Shaping a minibinder against an MmyB-like ligand binding domain

The surface that our binder covered was mostly helical, with short loops alongside, and it mixed charged side chains with nonpolar ones. It belonged to the MmyB-like transcription regulator ligand binding domain-containing protein from Actinomycetes.

The target sequence was: MHESLRWTLDAVTAGPAFVVNGRLDVLAANQLGRAFFSDLYEGGMKSPNLARFQFLDPAARRFYPDWDHIAGMTVDVLRTEAGRNPHDKDLHDLVGELSTRSDAFRTRWGAHNVTHHGTGIKRFHPPVVGDLTLAWEALALAAEPGLTLTIYTAEPGSPSEEGLSLLASWAATQEAATGSPLRPPPSPPD

The binder, 84 residues long, began as: MLELTQEIVDRVNEAFEDEGIDLEVELDEFEESEHGYNSYAGDNIWVFVFEDGDEIIVVLLFNGEPYEFHASKESLDFVYIPRR

Predicted structure:
């Protein structure tokens, strides 16, 4: 992932933002995104994965009020990736894990539902704040084929806009208290 | 961890034939994974074999259609589990 893409993520301050690959590995998130999806990051740190969260983490049932709808979208993304990259070993290992550990995943893999993606409205129940209803946009990254930037925003003037603002303030307070773990200052050259 | 044997593979192939699935897998096509054994049997044909307690579970993703078979470790008599 290009370093300038990280700067782009950090420039998005009004809503959670994530960069994901076709397997739904979360490669990067902005500050609000990390706070918003804190349950995802608490379960594993190296390569958080939205499909593992969806199907294997009990917190996903609470985080997604519309769990069944999100589960269908998740399977559709993975089936699309399987068609695009049929010999991707990491994808095969992921699908194998989900197939072995989740009856809900196995059932939905065979359902052949076609869902439209790229934009919509989703409901969430993140930590710290109440329920949020957010619009989402998924943006294909032309310079990083196979990567998607997903941005969640609230309707201006809505209770969810206030909820995101509260979550952002909480996230900034938490990172200040823990010593800003984003990256060290650059060292001068020798 | 389950040891994948030729006997298990033979029984899996019998179960596929009994369900009219035109697929035969071979023991040397399987790779061990963290959760069991995976076979890349062809484009859009994936076979997963894993243990769950006293059972062996087989999931076949055949051109996007899932098939599931269960057997006890003692009998190796795989039973097709229909979707609902």
């Amino acid at each position: 992932m290009h370093e300038s893409l990280r700067w782009t993520l950090d420039a998005v301050t009004a809503g959670p933002a994530f960069v994901v690959n076709g397997r739904l590995d979360v490669l990067a998130a902005n500050q609000l995104g990390r706070a918003f999806f804190s349950d995802l990051y608490e379960g594993g740190m190296k390569s958080p994965n939205l499909a593992r969260f969806q199907f294997l983490d009990p917190a996903a049932r609470r985080f997604y009020p519309d769990w069944d709808h999100i589960a269908g979208m998740t399977v559709d993304v993975l089936r699309t990736e399987a068609g695009r990259n049929p010999h991707d070993k990491d994808l095969h290992d992921l699908v194998g894990e989900l197939s072995t550990r989740s009856d809900a995943f196995r059932t939905r893999w065979g359902a052949h539902n076609v869902t439209h993606h790229g934009t919509g409205i989703k409901r969430f129940h993140p930590p710290v704040v109440g329920d949020l209803t957010l619009a989402w946009e998924a943006l294909a990254l032309a310079a990083e084929p196979g990567l998607t930037l997903t941005i969640y925003t609230a309707e201006p003037g809505s209770p969810s806009e206030e909820g995101l603002s509260l979550l952002a303030s909480w996230a900034a307070t938490q990172e200040a208290a823990t010593g800003s773990p984003l990256r060290p200052p650059p060292s001068p050259p020798d | 961890m389950l040891e994948l044997t030729q006997e298990i593979v033979d029984r899996v192939n019998e179960a596929f034939e009994d369900e009219g699935i035109d697929l035969e897998v071979e023991l040397d096509e399987f790779e061990e994974s963290e959760h069991g054994y995976n076979s890349y049997a062809g484009d859009n044909i994936w076979v997963f074999v894993f243990e769950d307690g006293d059972e062996i579970i087989v999931v076949l993703l055949f051109n996007g259609e899932p098939y599931e078979f269960h057997a006890s470790k003692e009998s190796l008599d795989f039973v097709y589990i229909p979707r609902r």

Nothing was measured at the bench: every structure was predicted, and every effect was judged by computation. Each mutant was compared with the parent sequence, meaning the best design up to that point.

The first mutant combined His35Lys, Asn38Ser and Leu61Ala. In the binder, loop residue His35 had rested on the target's Glu97 and Arg101, Asn38 in strand 2 had hydrogen-bonded to target Asp93, and Leu61 in strand 4 had leaned on target Trp109. Predicted affinity decreased. No reliable pose emerged, so lost packing against the tryptophan was only one possible cause.

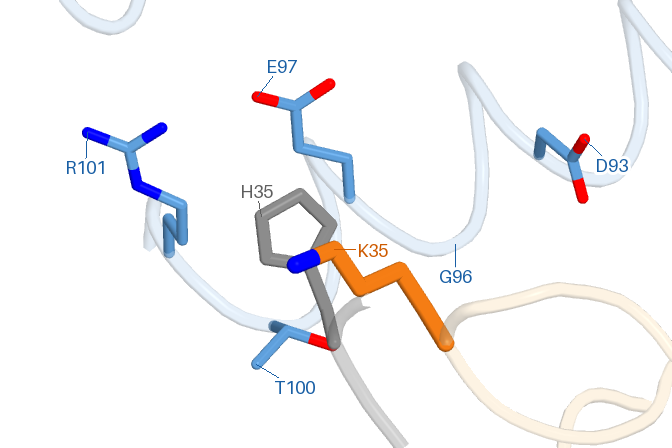
His35Lys, with the old side chain in gray, the new one in orange, and target residues including Glu97 and Arg101 in blue. Throughout, dashed lines are the polar contacts of just the one model drawn; some don't hold up in repeat predictions, and the text doesn't count them.

Next came Glu31Ala and Pro66Val. Glu31, in strand 1, had formed a salt bridge with target Lys89, while Pro66, in strand 5, had lain against target Trp109 and Gly110. Computed binding stayed about level, and the parent sequence was kept. The pose was uncertain, but neither original side chain seemed indispensable.

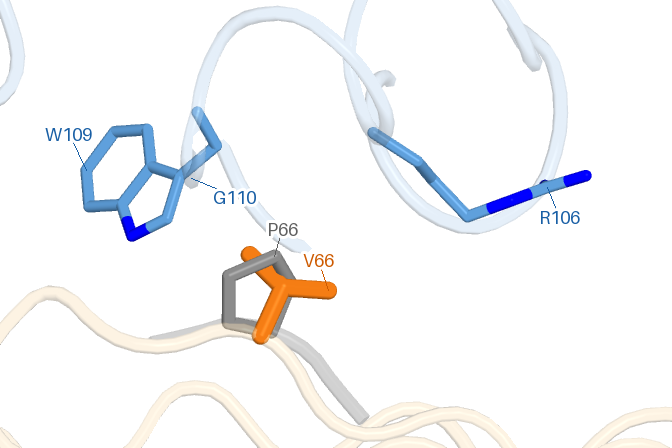
Pro66Val beside target Arg106, Trp109 and Gly110.

The third mutant carried Trp46Lys, Val59Glu and Glu68Pro. Trp46, in strand 3, had nestled among target Ala82, Leu91, His92 and Val95. Val59 in strand 4 had grazed target Ser99 and Arg106, and Glu68 in strand 5 had made a salt bridge to that arginine. Together the mutations were expected to hurt. The binder could not be placed with confidence. A charge on a largely nonpolar patch, a lost ion pair and a proline within a strand were all plausible costs.

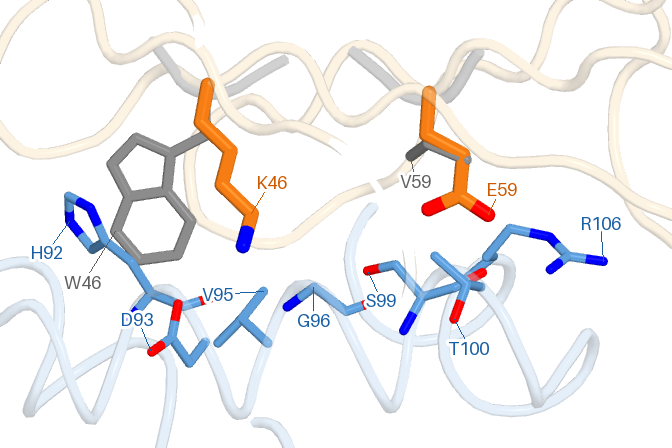
Trp46Lys and Val59Glu, laid onto the parent's pose, near target His92, Val95, Ser99 and Arg106.

Trp46Val and Phe48Leu changed two aromatic residues of strand 3, that same tryptophan and a phenylalanine that had covered target Val95 and Gly96. Predicted affinity was lower, and no dependable pose was found. Both replacements were still hydrophobic, which suggested that the size or flatness of at least one ring mattered.

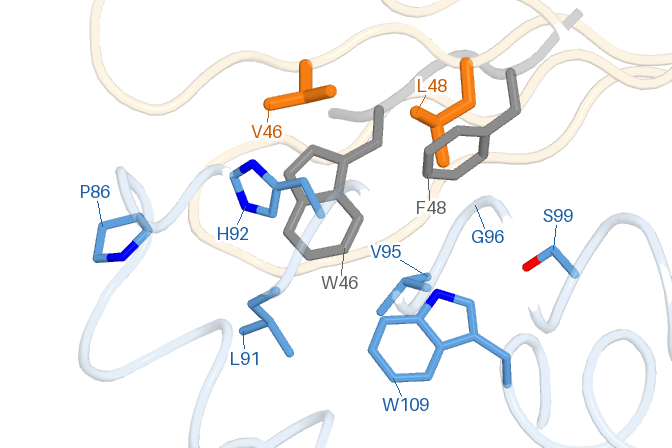
Trp46Val and Phe48Leu, with target residues including Leu91, His92, Val95 and Gly96.

Phe50His was paired with Gly64Ala. Phe50, further along strand 3, had touched target Thr100, and loop residue Gly64 had brushed target Arg79, Trp109 and Gly110. Computed binding went down. With no trustworthy pose, a more polar ring and a less flexible loop both remained possible explanations.

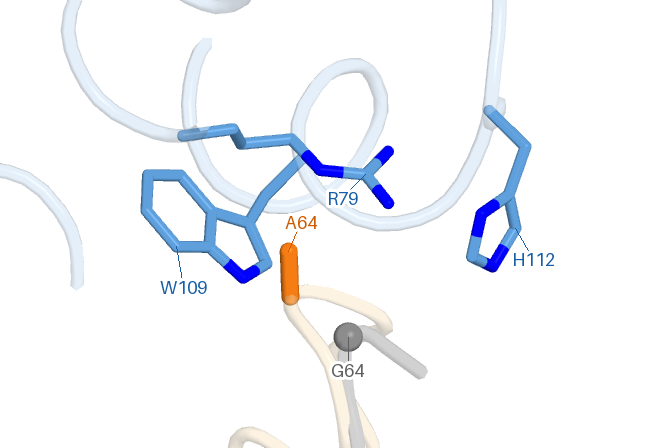
Gly64Ala, laid onto the parent's pose, near target Arg79, Trp109 and His112.

The sixth mutant brought Arg11Lys in helix 1, Tyr40Phe in strand 2 and Ile57Ser in strand 4. Of these positions, only Tyr40 had made steady contact, against target His92. Predicted affinity was essentially unchanged, so the starting design remained the parent sequence. Phe40 kept that contact, implying that the hydroxyl was dispensable here. Elsewhere, binder Val59 gained packing with target Arg106, while binder Asp43 lost a hydrogen bond to target His87.

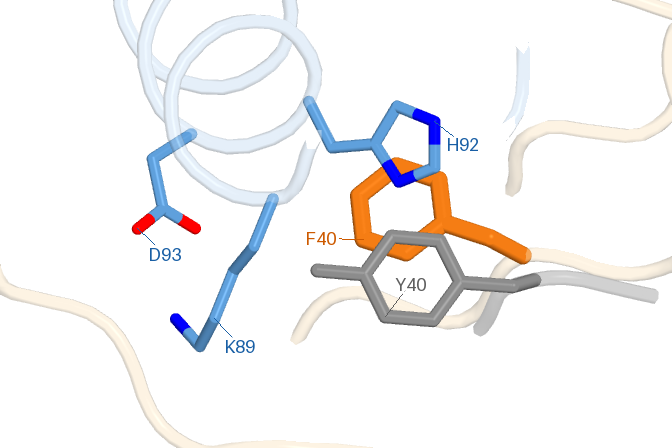
Tyr40Phe next to target Lys89, His92 and Asp93.

Then came Asn38Gln and Asp52Lys. Asn38 had hydrogen-bonded to target Asp93, whereas Asp52, in strand 3, had no regular partner on the target. Predicted affinity increased, and this mutant became the parent sequence. The longer Gln38 hydrogen-bonded to both His92 and Asp93 of the target. Lys52 formed a salt bridge with target Asp103, despite lying near the positive target Arg106. Extra reach and a complementary charge could each have contributed.

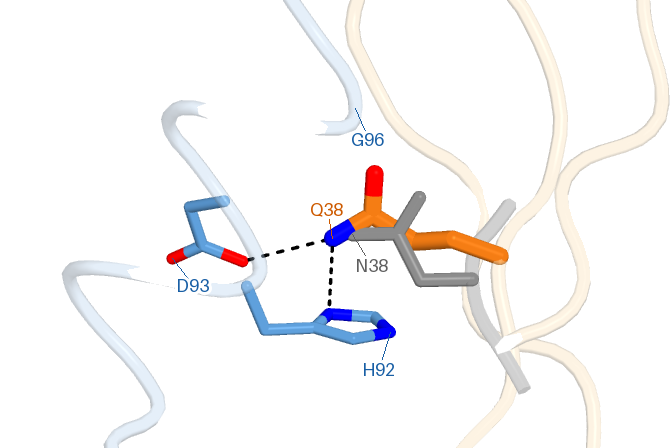
Asn38Gln with target His92, Asp93 and Gly96.

On that background, the eighth mutant added Tyr37Asn and Glu68Gln. Tyr37, in strand 2, had made no lasting contact, and Glu68 had held its salt bridge with target Arg106. Predicted affinity was far higher, and both mutations were carried forward. Asn37 hydrogen-bonded to target Thr100 and the backbone of target Gly96, while Gln68 bonded to the backbone of target Arg106. Binder Ala41 also settled against target His92. Glycine leaves a helix backbone exposed, which probably suited a short amide, although neither mutation was tested alone.

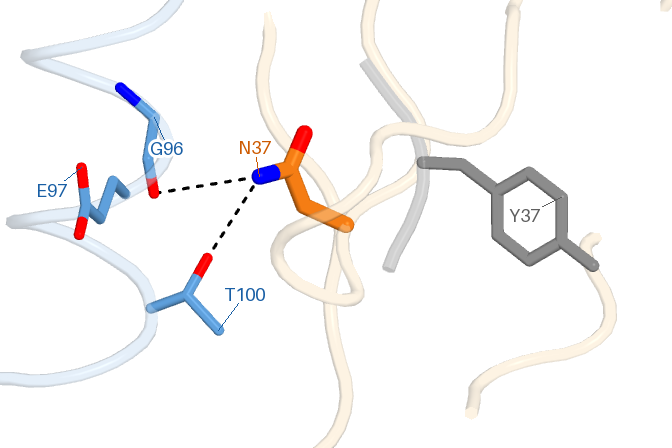
Tyr37Asn alongside target Gly96, Glu97 and Thr100.

The ninth mutant joined Ala41Met to the reversion Gln68Glu. Ala41, in strand 2, had touched target His92, and Gln68 had bonded to the backbone of target Arg106. Computed binding went down sharply. The pose shifted, and although Glu68 recovered its salt bridge, Met41 found no stable contact and binder Asn37 lost both hydrogen bonds. Perhaps the strand, as it stood, could not seat the larger side chain.

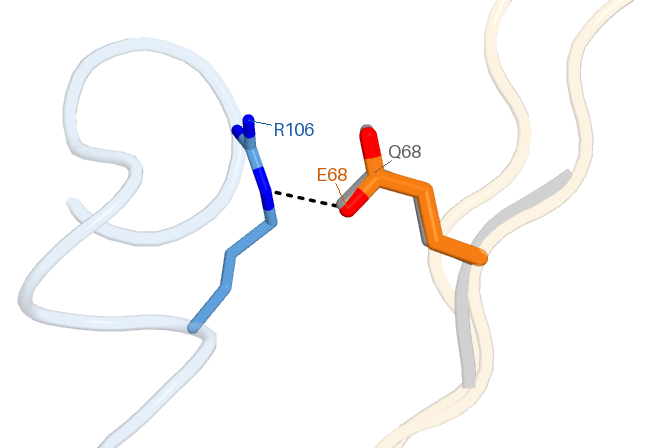
Gln68Glu and target Arg106, with the parent binder laid onto the new pose.

Ala41Met was also tried with Val59Ala. In the parent sequence, Ala41 had met target His92, and Val59 had pressed against target Ser99 and Arg106. This pair was expected to hurt badly. There was no reliable pose to explain why, though added bulk at one site and lost packing at the other were both candidates.

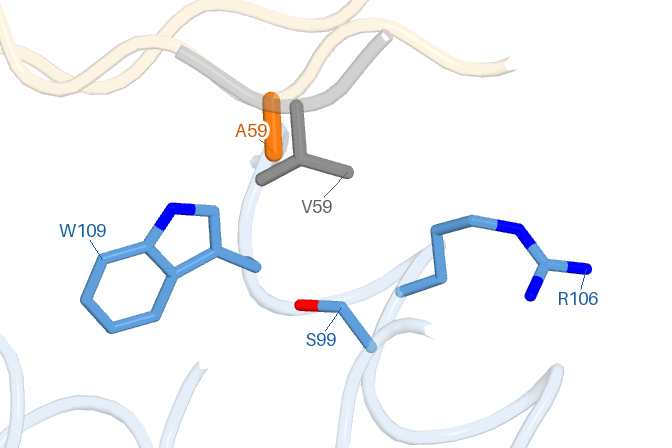
Val59Ala near target Ser99, Arg106 and Trp109.

The eleventh mutant combined Met1Pro, Ala41Met and Gln68Glu. Met1, at the binder's tip, had no steady target contact, while Ala41 and Gln68 had engaged target His92 and Arg106 respectively. Predicted affinity was far lower. The binder took a different pose, with Met41 unengaged and Glu68 paired with target Arg106 but close to the like charge of target Asp103. Again, the methionine may have been hard to accommodate.

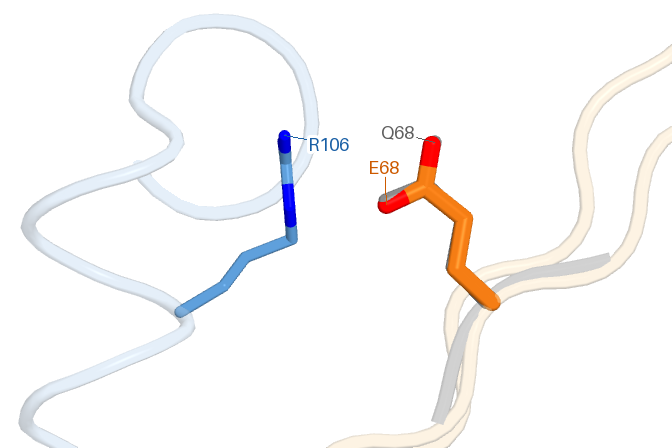
Gln68Glu beside target Arg106, with the parent binder superimposed on this mutant's pose.

The twelfth combined Ala41Met, Gly42Ala and Gln68Glu. Gly42, in strand 2, had only skimmed target His87, and the other two positions had the contacts just described. Computed binding went up, making this the parent sequence. Met41 now lay across target His87, Lys89 and His92, Glu68 formed its salt bridge, and binder Arg83 gained a hydrogen bond to the backbone of target Gly110. Only Gly42Ala separated this mutant from the ninth, so it made the difference in this setting. Since Ala42 made just glancing contact with target Pro86, it probably acted by restraining the strand and positioning the methionine.

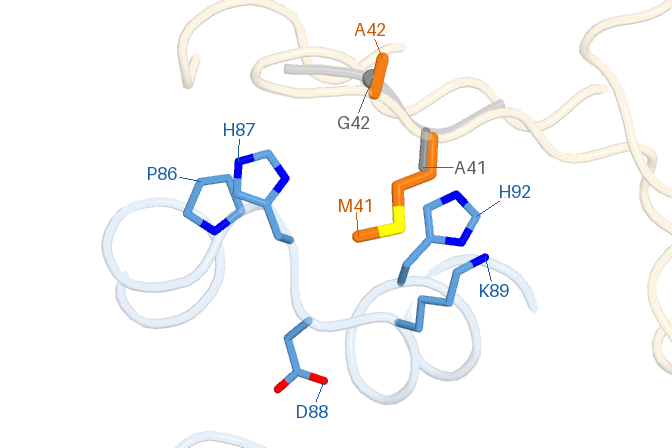
Ala41Met and Gly42Ala, with target Pro86, His87, Asp88, Lys89 and His92.

Phe50Leu and Glu68Val followed. Phe50 had covered target Ser99 and Thr100, and Glu68 had both packed and paired with target Arg106. Predicted affinity decreased steeply. The pose was unresolved, but valine could not form a salt bridge, and leucine may have been a poor substitute for a flat ring.

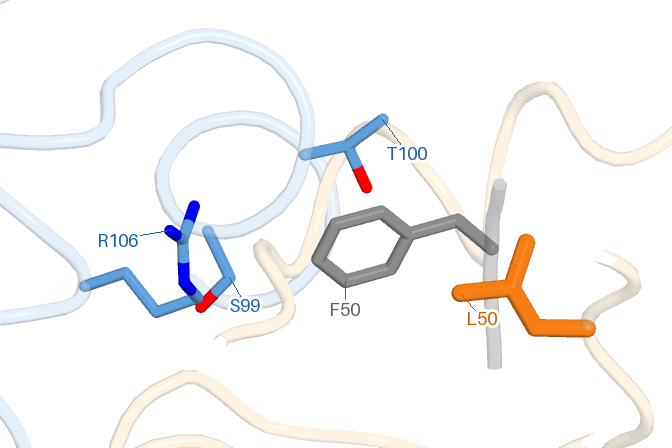
Phe50Leu, laid onto the parent's pose, by target Ser99, Thr100 and Arg106.

Another mutant carried Met41Tyr and Phe50Ser. Met41 had spanned target His87, Lys89 and His92, and Phe50 had sat over target Ser99 and Thr100. Computed binding went down a long way. In a shifted pose, Tyr41 touched target His92 and hydrogen-bonded to target Asp93, Ser50 kept only target Thr100, and binder Trp46 lost its hold on target Pro86. The new contacts apparently could not repay the lost packing.

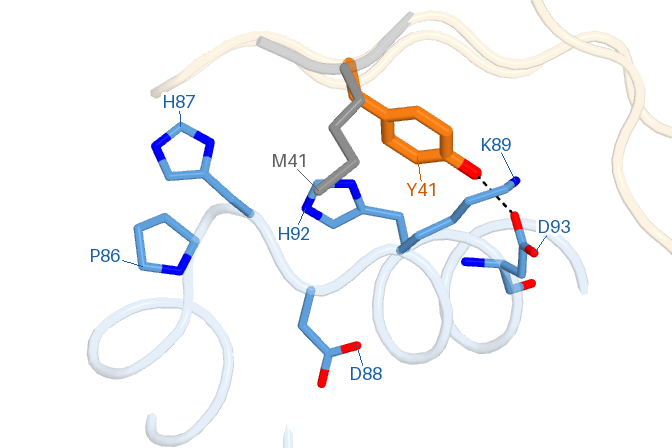
Met41Tyr among target residues including His87, Lys89, His92 and Asp93.

The fifteenth mutant introduced Ile57Arg, Glu68Asp and His70Asp. All three original residues had met target Arg106: Ile57 by packing, Glu68 by packing and a salt bridge, and His70, in strand 5, only faintly. Predicted affinity was much lower. The binder moved, and none of the replacements held a steady contact. Arg57 may have repelled the target's arginine, and Asp68 may have been too short to reach it.

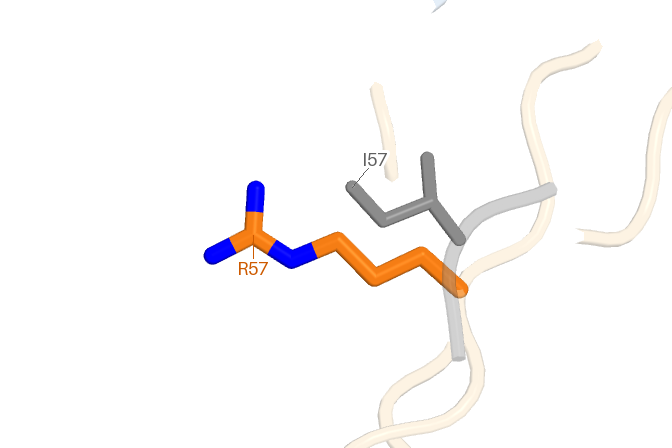
Ile57Arg, with the parent binder laid onto the new pose and no target residue near enough to draw.

The best design overall was therefore the twelfth mutant, with a confidently modelled interface and a predicted affinity far higher than at the start. It carried Tyr37Asn, Asn38Gln, Ala41Met, Gly42Ala and Asp52Lys, with position 68 back at glutamate.

Its sequence was: MLELTQEIVDRVNEAFEDEGIDLEVELDEFEESEHGNQSYMADNIWVFVFEKGDEIIVVLLFNGEPYEFHASKESLDFVYIPRR

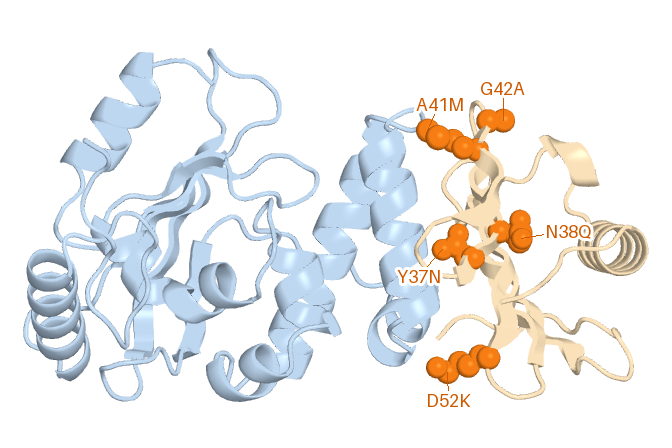
The whole final complex, with the target in pale blue, the binder in pale orange, and side chains that differ from the start as orange spheres.

So what did this target want? The predictions favored strands that laid large aromatic side chains against its helical surface: binder Trp46 on the patch around target Leu91 and Val95, Phe48 over target Gly96, and Phe50 over target Ser99 and Thr100. Beside these, they favored a short amide at binder position 37 to reach the exposed backbone, and methionine at 41, but only with alanine at 42. Glutamine at 38 and a lysine at 52, facing target Asp103, were favored as a pair. Target Arg106 was best served by nonpolar binder residues at 57 and 59 with glutamate or glutamine at 68, while binder Leu61 covered target Trp109.

The predictions disfavored mutants that shrank the aromatic row or made it polar, put charges at binder positions 57 or 59, or placed Met41 next to Gly42. Because the mutations came in groups, those warnings applied most firmly to the combinations tried.